# An aspartate and its neighbors: a nanobody against 6-carboxy-5,6,7,8-tetrahydropterin synthase

An aspartate sits on a helix of 6-carboxy-5,6,7,8-tetrahydropterin synthase from a Deltaproteobacteria bacterium, offering its negative charge beside a patch of loops and strands. That site was the target for a 124-residue nanobody. Nobody measured binding here: every structure and outcome came from a prediction model.

The target: MFTVYKERIFSAAHQVLEPDGTLEPVHGHNWRLKVHVSARGLDQRAMVIDFHHLDRVMTEVLSPFEGRLLNDVPPFHDTSPTAENVARHLFETIARRIDDDRVRVRRVELWETEDACAIFERPPSGIES

The starting nanobody: QVQLVESGGGLVQAGDSLRLACAASGIIDSILSLGWFRQAPGKEREYIARISLETGYKYYADSVKGRYTISRDNAKNTAYLQMNSLKPEDTANYYCAALVSEYSSGEFYFIDYWGQGTQVTVSS

Computed backbone of the complex, before any changes:
């Protein structure tokens, strides 16, 4: 099985919604997104996926968030925009554009800071959700 | 730059209402949200409400939910905090804050601007 990835940085602010009813400060970050794409076989160009195509999909998916307050972008008005929830949302949105019979998005890594990362990934083969 | 001017503070009786205003001026097109904090003597600053200027989405701390209402007048670039059923524990210095997104050299970055505060005192 082959796996490739692309990284993108995007700038966005968020306010985490606390279950204890307090408001946390709004914080801005330079988020780092890494998207892993896998295939068991290569295409006619000997690739998992064209890196330019993956880059374009990532750009399109990230554009609604750039320079924005994540809480203003669906679904994060009612769903707390934690790194975990954002990573899951980005995984699902990118997978809808990328996935086919041969190619699958396997994993999203979302770095809030240099040392804080949330990962959302597809279960190993033979384990269904 | 963004400047924030608060108004509407004062001395009131328990159970009374009061309306605070926060007028924004300067480079206002980049303001994402206006919010209110309060700080009582000897306590940490508490974030109590905010409103997103693009969407009008509102957020409240549970300590004030149901008693306070945040609103906006985009024509005046002003946020309001309507405070009802005031209690002595609402006595605090109330600060307006603006979150600003600026685009420079191909990147976004975020800056907080603060007002000077307005005192609210609730007597029993």

The aspartate is the target's D72. Numbering runs sequentially along each chain, not by an antibody scheme. Each design mutated the best nanobody so far, which I call the baseline.

## The polar contacts and the aromatics around them

The first design paired R50K with S101A. In CDR2, R50 had hydrogen-bonded to the target's Q15, while S101 in CDR3 bonded to the backbone of the target's G67. The predicted interface was far worse than the baseline's, and the model could not place the nanobody with confidence. Lysine has fewer hydrogen-bond donors than arginine and alanine has no hydroxyl, so either change could have been responsible.

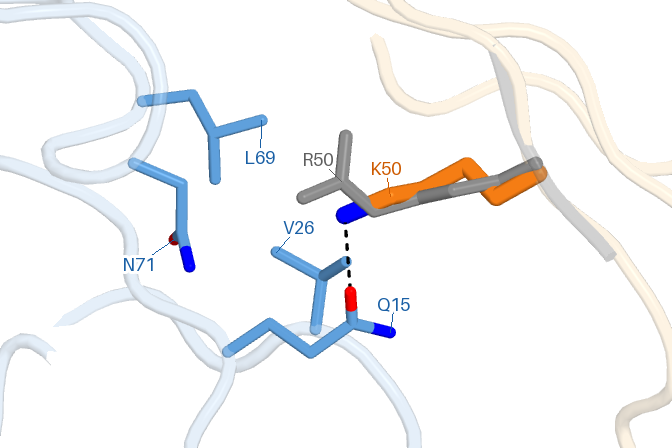
R50K near the target's Q15 and V26, with the old side chain gray, the new one orange and target residues blue. In every panel, a dashed line is a polar contact in that particular model; a bond that most other predictions lack is treated as absent in the text.

Y57R replaced a CDR2 tyrosine that lay against the target's D72 and H77. The prediction was strongly unfavorable, with no reliable pose. Evidently a nearby acid was not enough to make arginine suit this version of the nanobody.

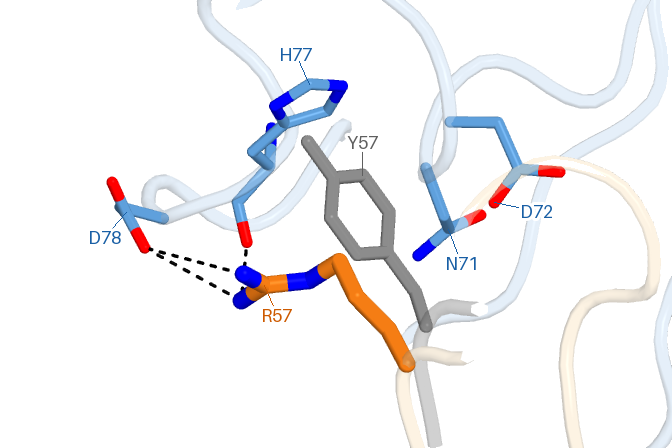
Y57R beside the target's N71, D72 and H77.

F108Y added a hydroxyl to a CDR3 ring resting on the target's S11, E66 and G67. I'd call it neutral for predicted binding, and the baseline stayed. Tyrosine touched the same residues, suggesting that the ring did the work.

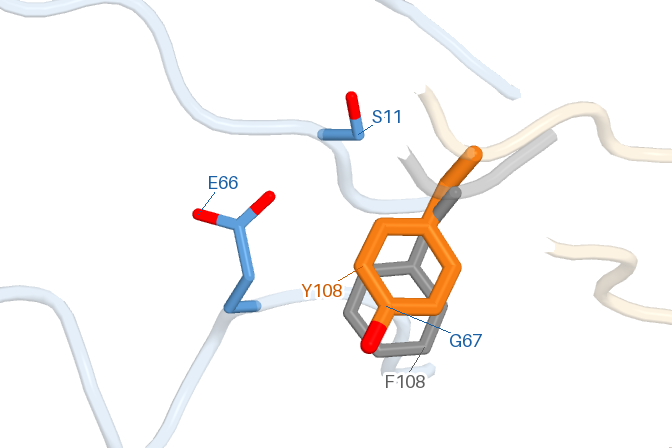
F108Y with the target's S11, E66 and G67.

Y59R changed a CDR2 tyrosine that touched the target's L17 and hydrogen-bonded to its H77 and N71 backbone. Modelled binding deteriorated sharply, leaving the pose uncertain. A flexible, charged chain was probably a poor substitute for a ring that combined nonpolar contact with a well-placed hydroxyl.

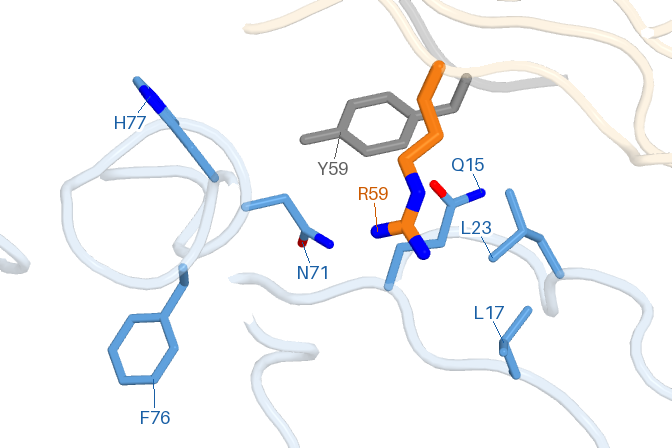
Y59R among the target's L17, N71 and H77.

T55R altered a CDR2 threonine that sat against the target's D72 and hydrogen-bonded to it. The computed verdict was a badly impaired binder with no trustworthy pose. Arginine complements aspartate in charge, but may have been too long for such close quarters.

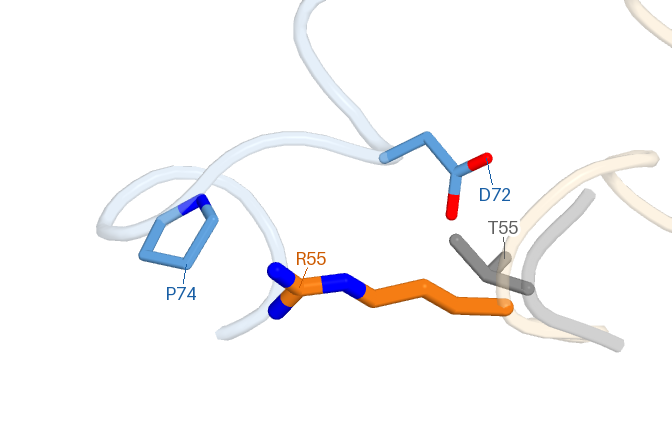
T55R next to the target's D72 and P74.

## The strands and the neighboring loop

F110A removed a CDR3 ring that spanned the target's S11, A12, A13, G28 and G67. By the model's reckoning, this was a much weaker binder than the baseline, and it could not be confidently docked. Such small target residues let a flat ring approach the backbone, and alanine presumably left that surface uncovered.

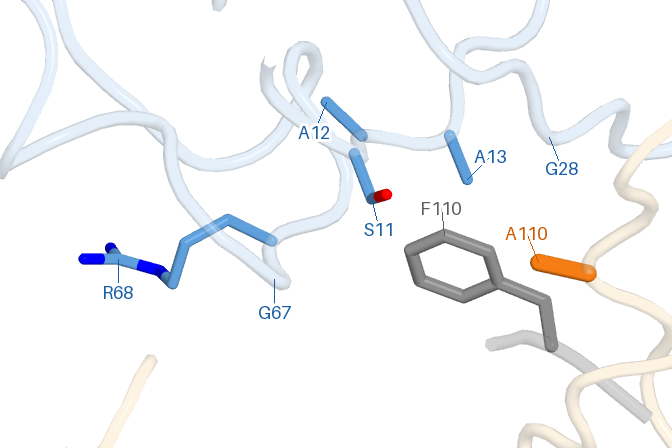
F110A over the target's S11, A12, A13, G28 and G67.

L32W enlarged a CDR1 leucine that only grazed the target's G67, R68 and L69. The predicted interface fell far below the baseline's, with no dependable pose. Light contact need not mean spare room, and tryptophan may have crowded this loop.

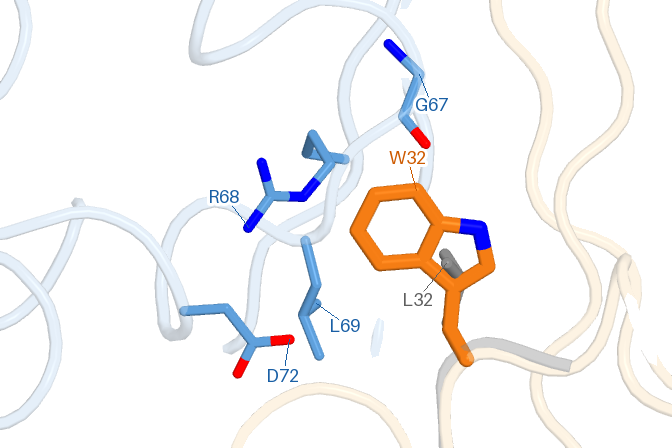
L32W, overlaid on the baseline's pose, near the target's G67, R68 and L69.

The next design combined K58T and L99F. K58 in CDR2 had no steady contact with the target, while L99 in CDR3 touched the target's V26. The prediction was favorable, and the pair entered the baseline. T58 still made no steady contact, but F99 reached the target's A13 and L69 as well as V26. The nanobody's L32 also settled against L69, while its Y59 lost the bond to N71. Fuller nonpolar packing was a plausible cause, though this design alone could not separate the two mutations.

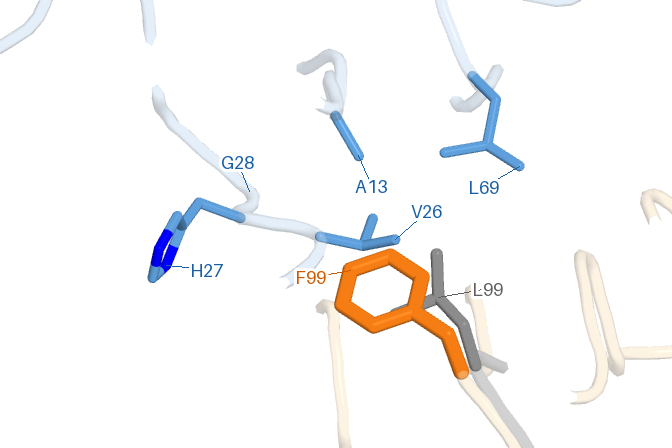
L99F among the target's A13, V26 and L69.

## Around the target's L69 and D72

R50Q and S52Y came together in CDR2. R50 had bonded to the target's Q15 and touched its V26, and S52 had bonded to its D72. I'd call the pair a loser for predicted binding, and it was dropped. Both new residues bonded to Q15, and Y52 lay against the target's L69, N71 and D72. However, position 52 lost its bond to D72, and the nanobody's F99 lost contact with L69. The new contacts apparently did not repay what was given up, which included a positive charge.

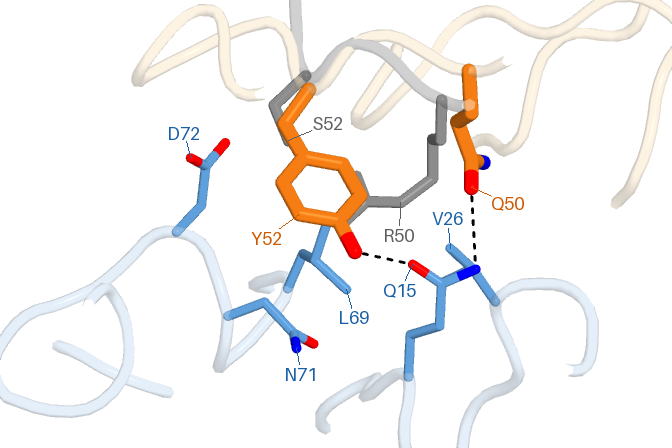
S52Y and R50Q with the target's Q15, L69, N71 and D72.

S33V changed a CDR1 serine that just brushed the target's L69. Predicted binding remained about the same, so the mutation was not kept. Valine also made only glancing contact, and the nanobody's L32 and F99 slipped off L69 at no apparent net cost.

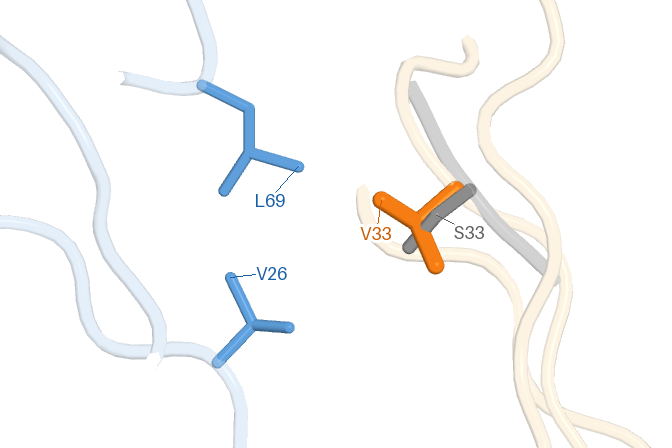
S33V near the target's V26 and L69.

S52T and Y57L replaced the serine bonded to the target's D72 and the tyrosine lying on its D72 and H77. The modelled verdict was an impaired binder, and the baseline held. T52 kept the bond and added packing against the target's L69 and D72, while L57 touched N71 instead of its old partners. Losing contact with H77 may have hurt, but neither mutation was tested alone.

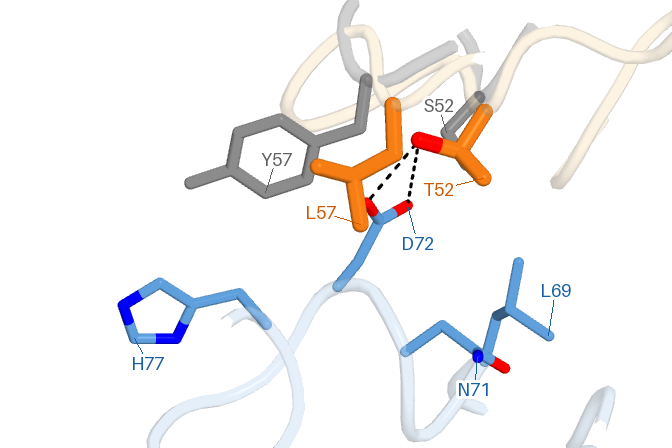
Y57L and S52T around the target's L69, N71, D72 and H77.

## CDR3 and the target's V26

D112Y changed a CDR3 aspartate that had no steady partner on the target. By the model's reckoning, the variant was a stronger binder, and it became the baseline. Y112 rested on the target's V26 and hydrogen-bonded to its backbone. The nanobody's framework F37 gained contact with the target's P25, and its F99 with H27, although a few contacts elsewhere faded, including the bond from T55 to the target's D72. Tyrosine probably suited this spot by serving both a nonpolar side chain and a polar backbone.

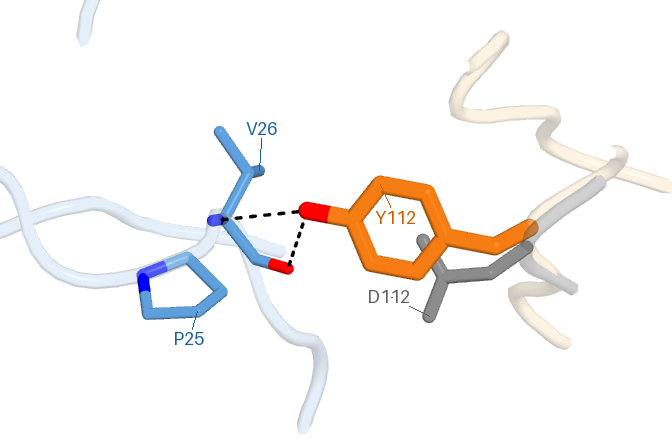
D112Y beside the target's P25 and V26.

L32I and Y112R altered that tyrosine on the target's V26 and the leucine skimming its G67, R68, L69 and D72. The predicted interface was far worse than the baseline's. I32 packed against the target's L69, and R112 kept the backbone bond to V26 but lost the packing. The nanobody's R50 gained a salt bridge to the target's D72, while its F37 and Y47 lost contact with P25 and E24. A looser hold on that target loop may explain the drop, though L32I could share the blame.

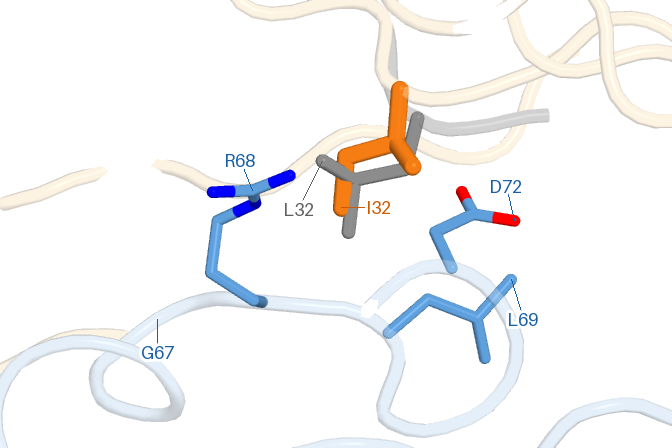
L32I near the target's G67, R68, L69 and D72.

F110Q and Y112V removed two CDR3 rings, one covering the target's small residues around A12 and the other on its V26. The prediction was strongly unfavorable, and no convincing pose emerged. The result fitted the earlier loss with F110A, but the two mutations' shares remained unknown.

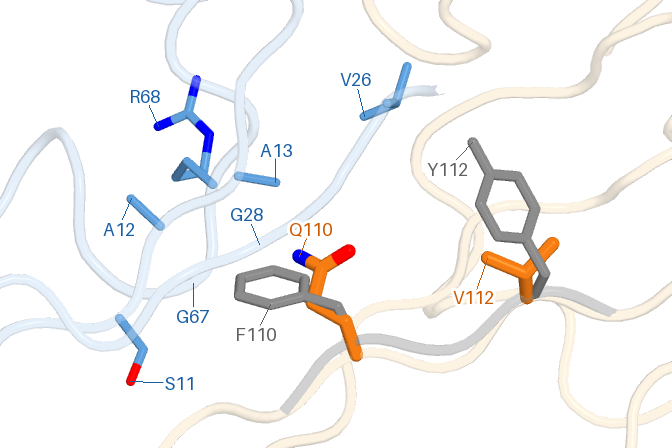
F110Q and Y112V, overlaid on the baseline's pose, with the target's A12, A13, V26 and G28.

## The helical edge

S33V and Y57R were then tried together. S33 had brushed the target's L69, and Y57 by now both touched and hydrogen-bonded to the target's H77. I'd call the pair a winner for predicted binding, and both joined the baseline. R57 lay against H77 and bonded to its backbone, while V33 grazed the target's V26 and L69.

Separately, in earlier baselines, S33V had been neutral and Y57R very damaging. The contacts did not explain the reversal, which could reflect the pairing or the mutations adopted in between.

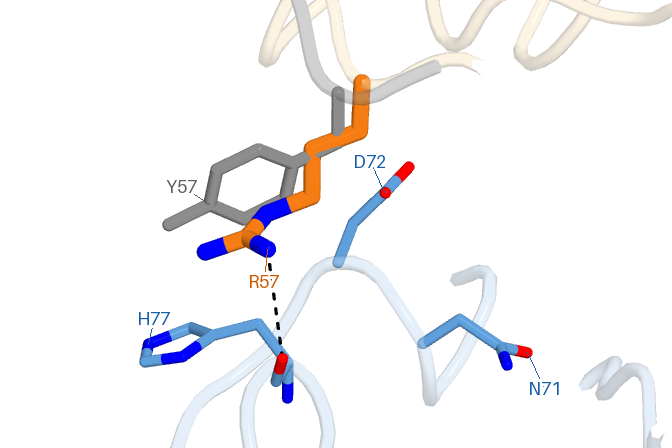
Y57R with the target's N71, D72 and H77.

T55S took a methyl group from the threonine that, in this baseline, again touched and bonded to the target's D72. Modelled binding was essentially unchanged, and threonine stayed. Serine kept the bond without the packing, suggesting that a small hydroxyl side chain was enough.

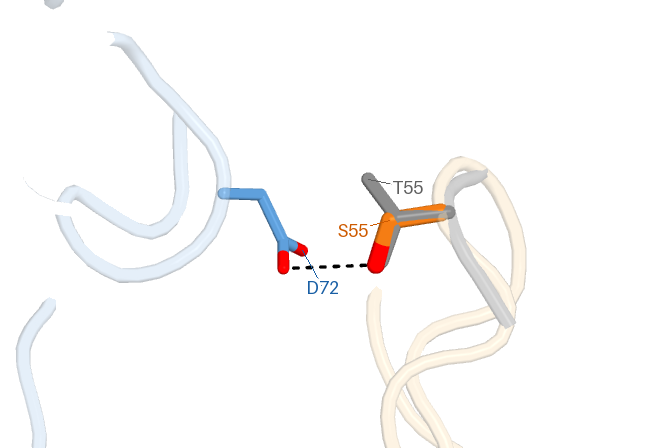
T55S beside the target's D72.

## The patch by the target's A13 and H27

F99V shrank the CDR3 phenylalanine that covered the target's A13, V26 and H27. The computed verdict was a severely impaired binder. Valine touched only V26, probably because it was too short to span the patch.

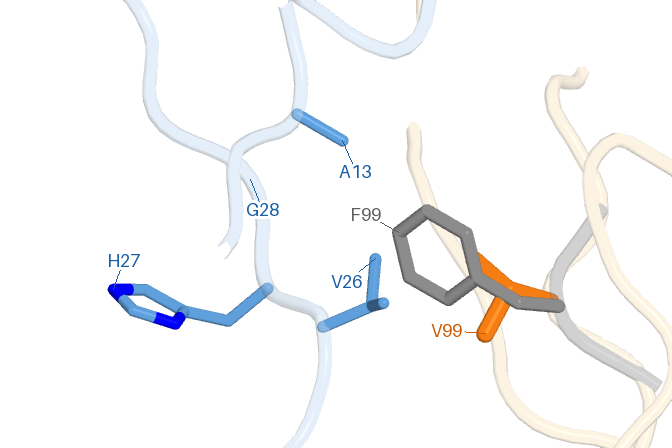
F99V among the target's A13, V26 and H27.

F99L restored the original leucine in place of the same ring on the target's A13, V26 and H27. By the model's reckoning, it was a far weaker binder than the baseline. Leucine also reached only V26. This single reversion supported the idea that phenylalanine had driven the earlier gain alongside K58T.

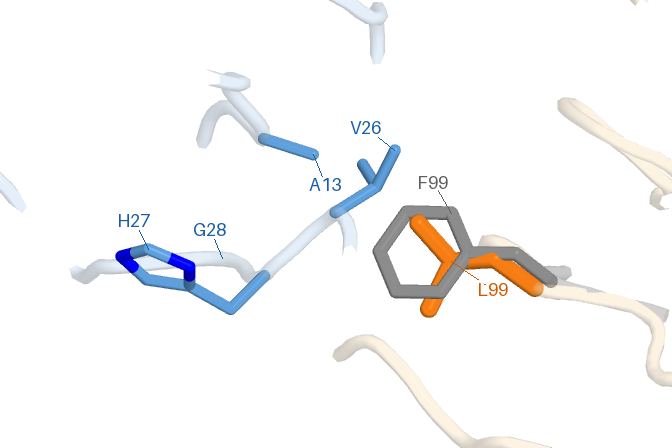
F99L with the target's A13, V26 and H27.

## What this target wants

The best design carried S33V, Y57R, K58T, L99F and D112Y. It had a confidently modelled interface and was predicted to bind far better than the starting nanobody.

Its sequence: QVQLVESGGGLVQAGDSLRLACAASGIIDSILVLGWFRQAPGKEREYIARISLETGRTYYADSVKGRYTISRDNAKNTAYLQMNSLKPEDTANYYCAAFVSEYSSGEFYFIYYWGQGTQVTVSS

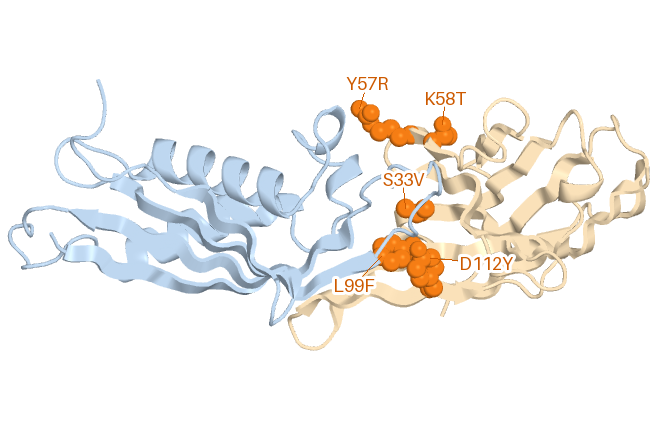
The final complex, with the target pale blue, the nanobody pale orange and side chains that differ from the start as orange spheres.

The predictions favored aromatic rings in CDR3: F99 across the target's A13, V26 and H27, F110 over its small strand residues, and Y112 at its V26. Nanobody position 108 accepted phenylalanine or tyrosine. The framework's F37 and Y47 also lay on the target loop around P25, though neither was varied.

On the polar side, the predictions favored a small hydroxyl side chain at position 55 facing the target's D72, and tyrosine over arginine at 59. The nanobody's R50, S52 and S101 seemed worth keeping, although they were only changed in pairs. Position 57 met the target's H77, where arginine fared well only alongside V33 in the later background.

The predictions argued against shrinking the rings at 99 or 110, putting tryptophan at 32, and counting on arginine simply because the target offered an aspartate nearby.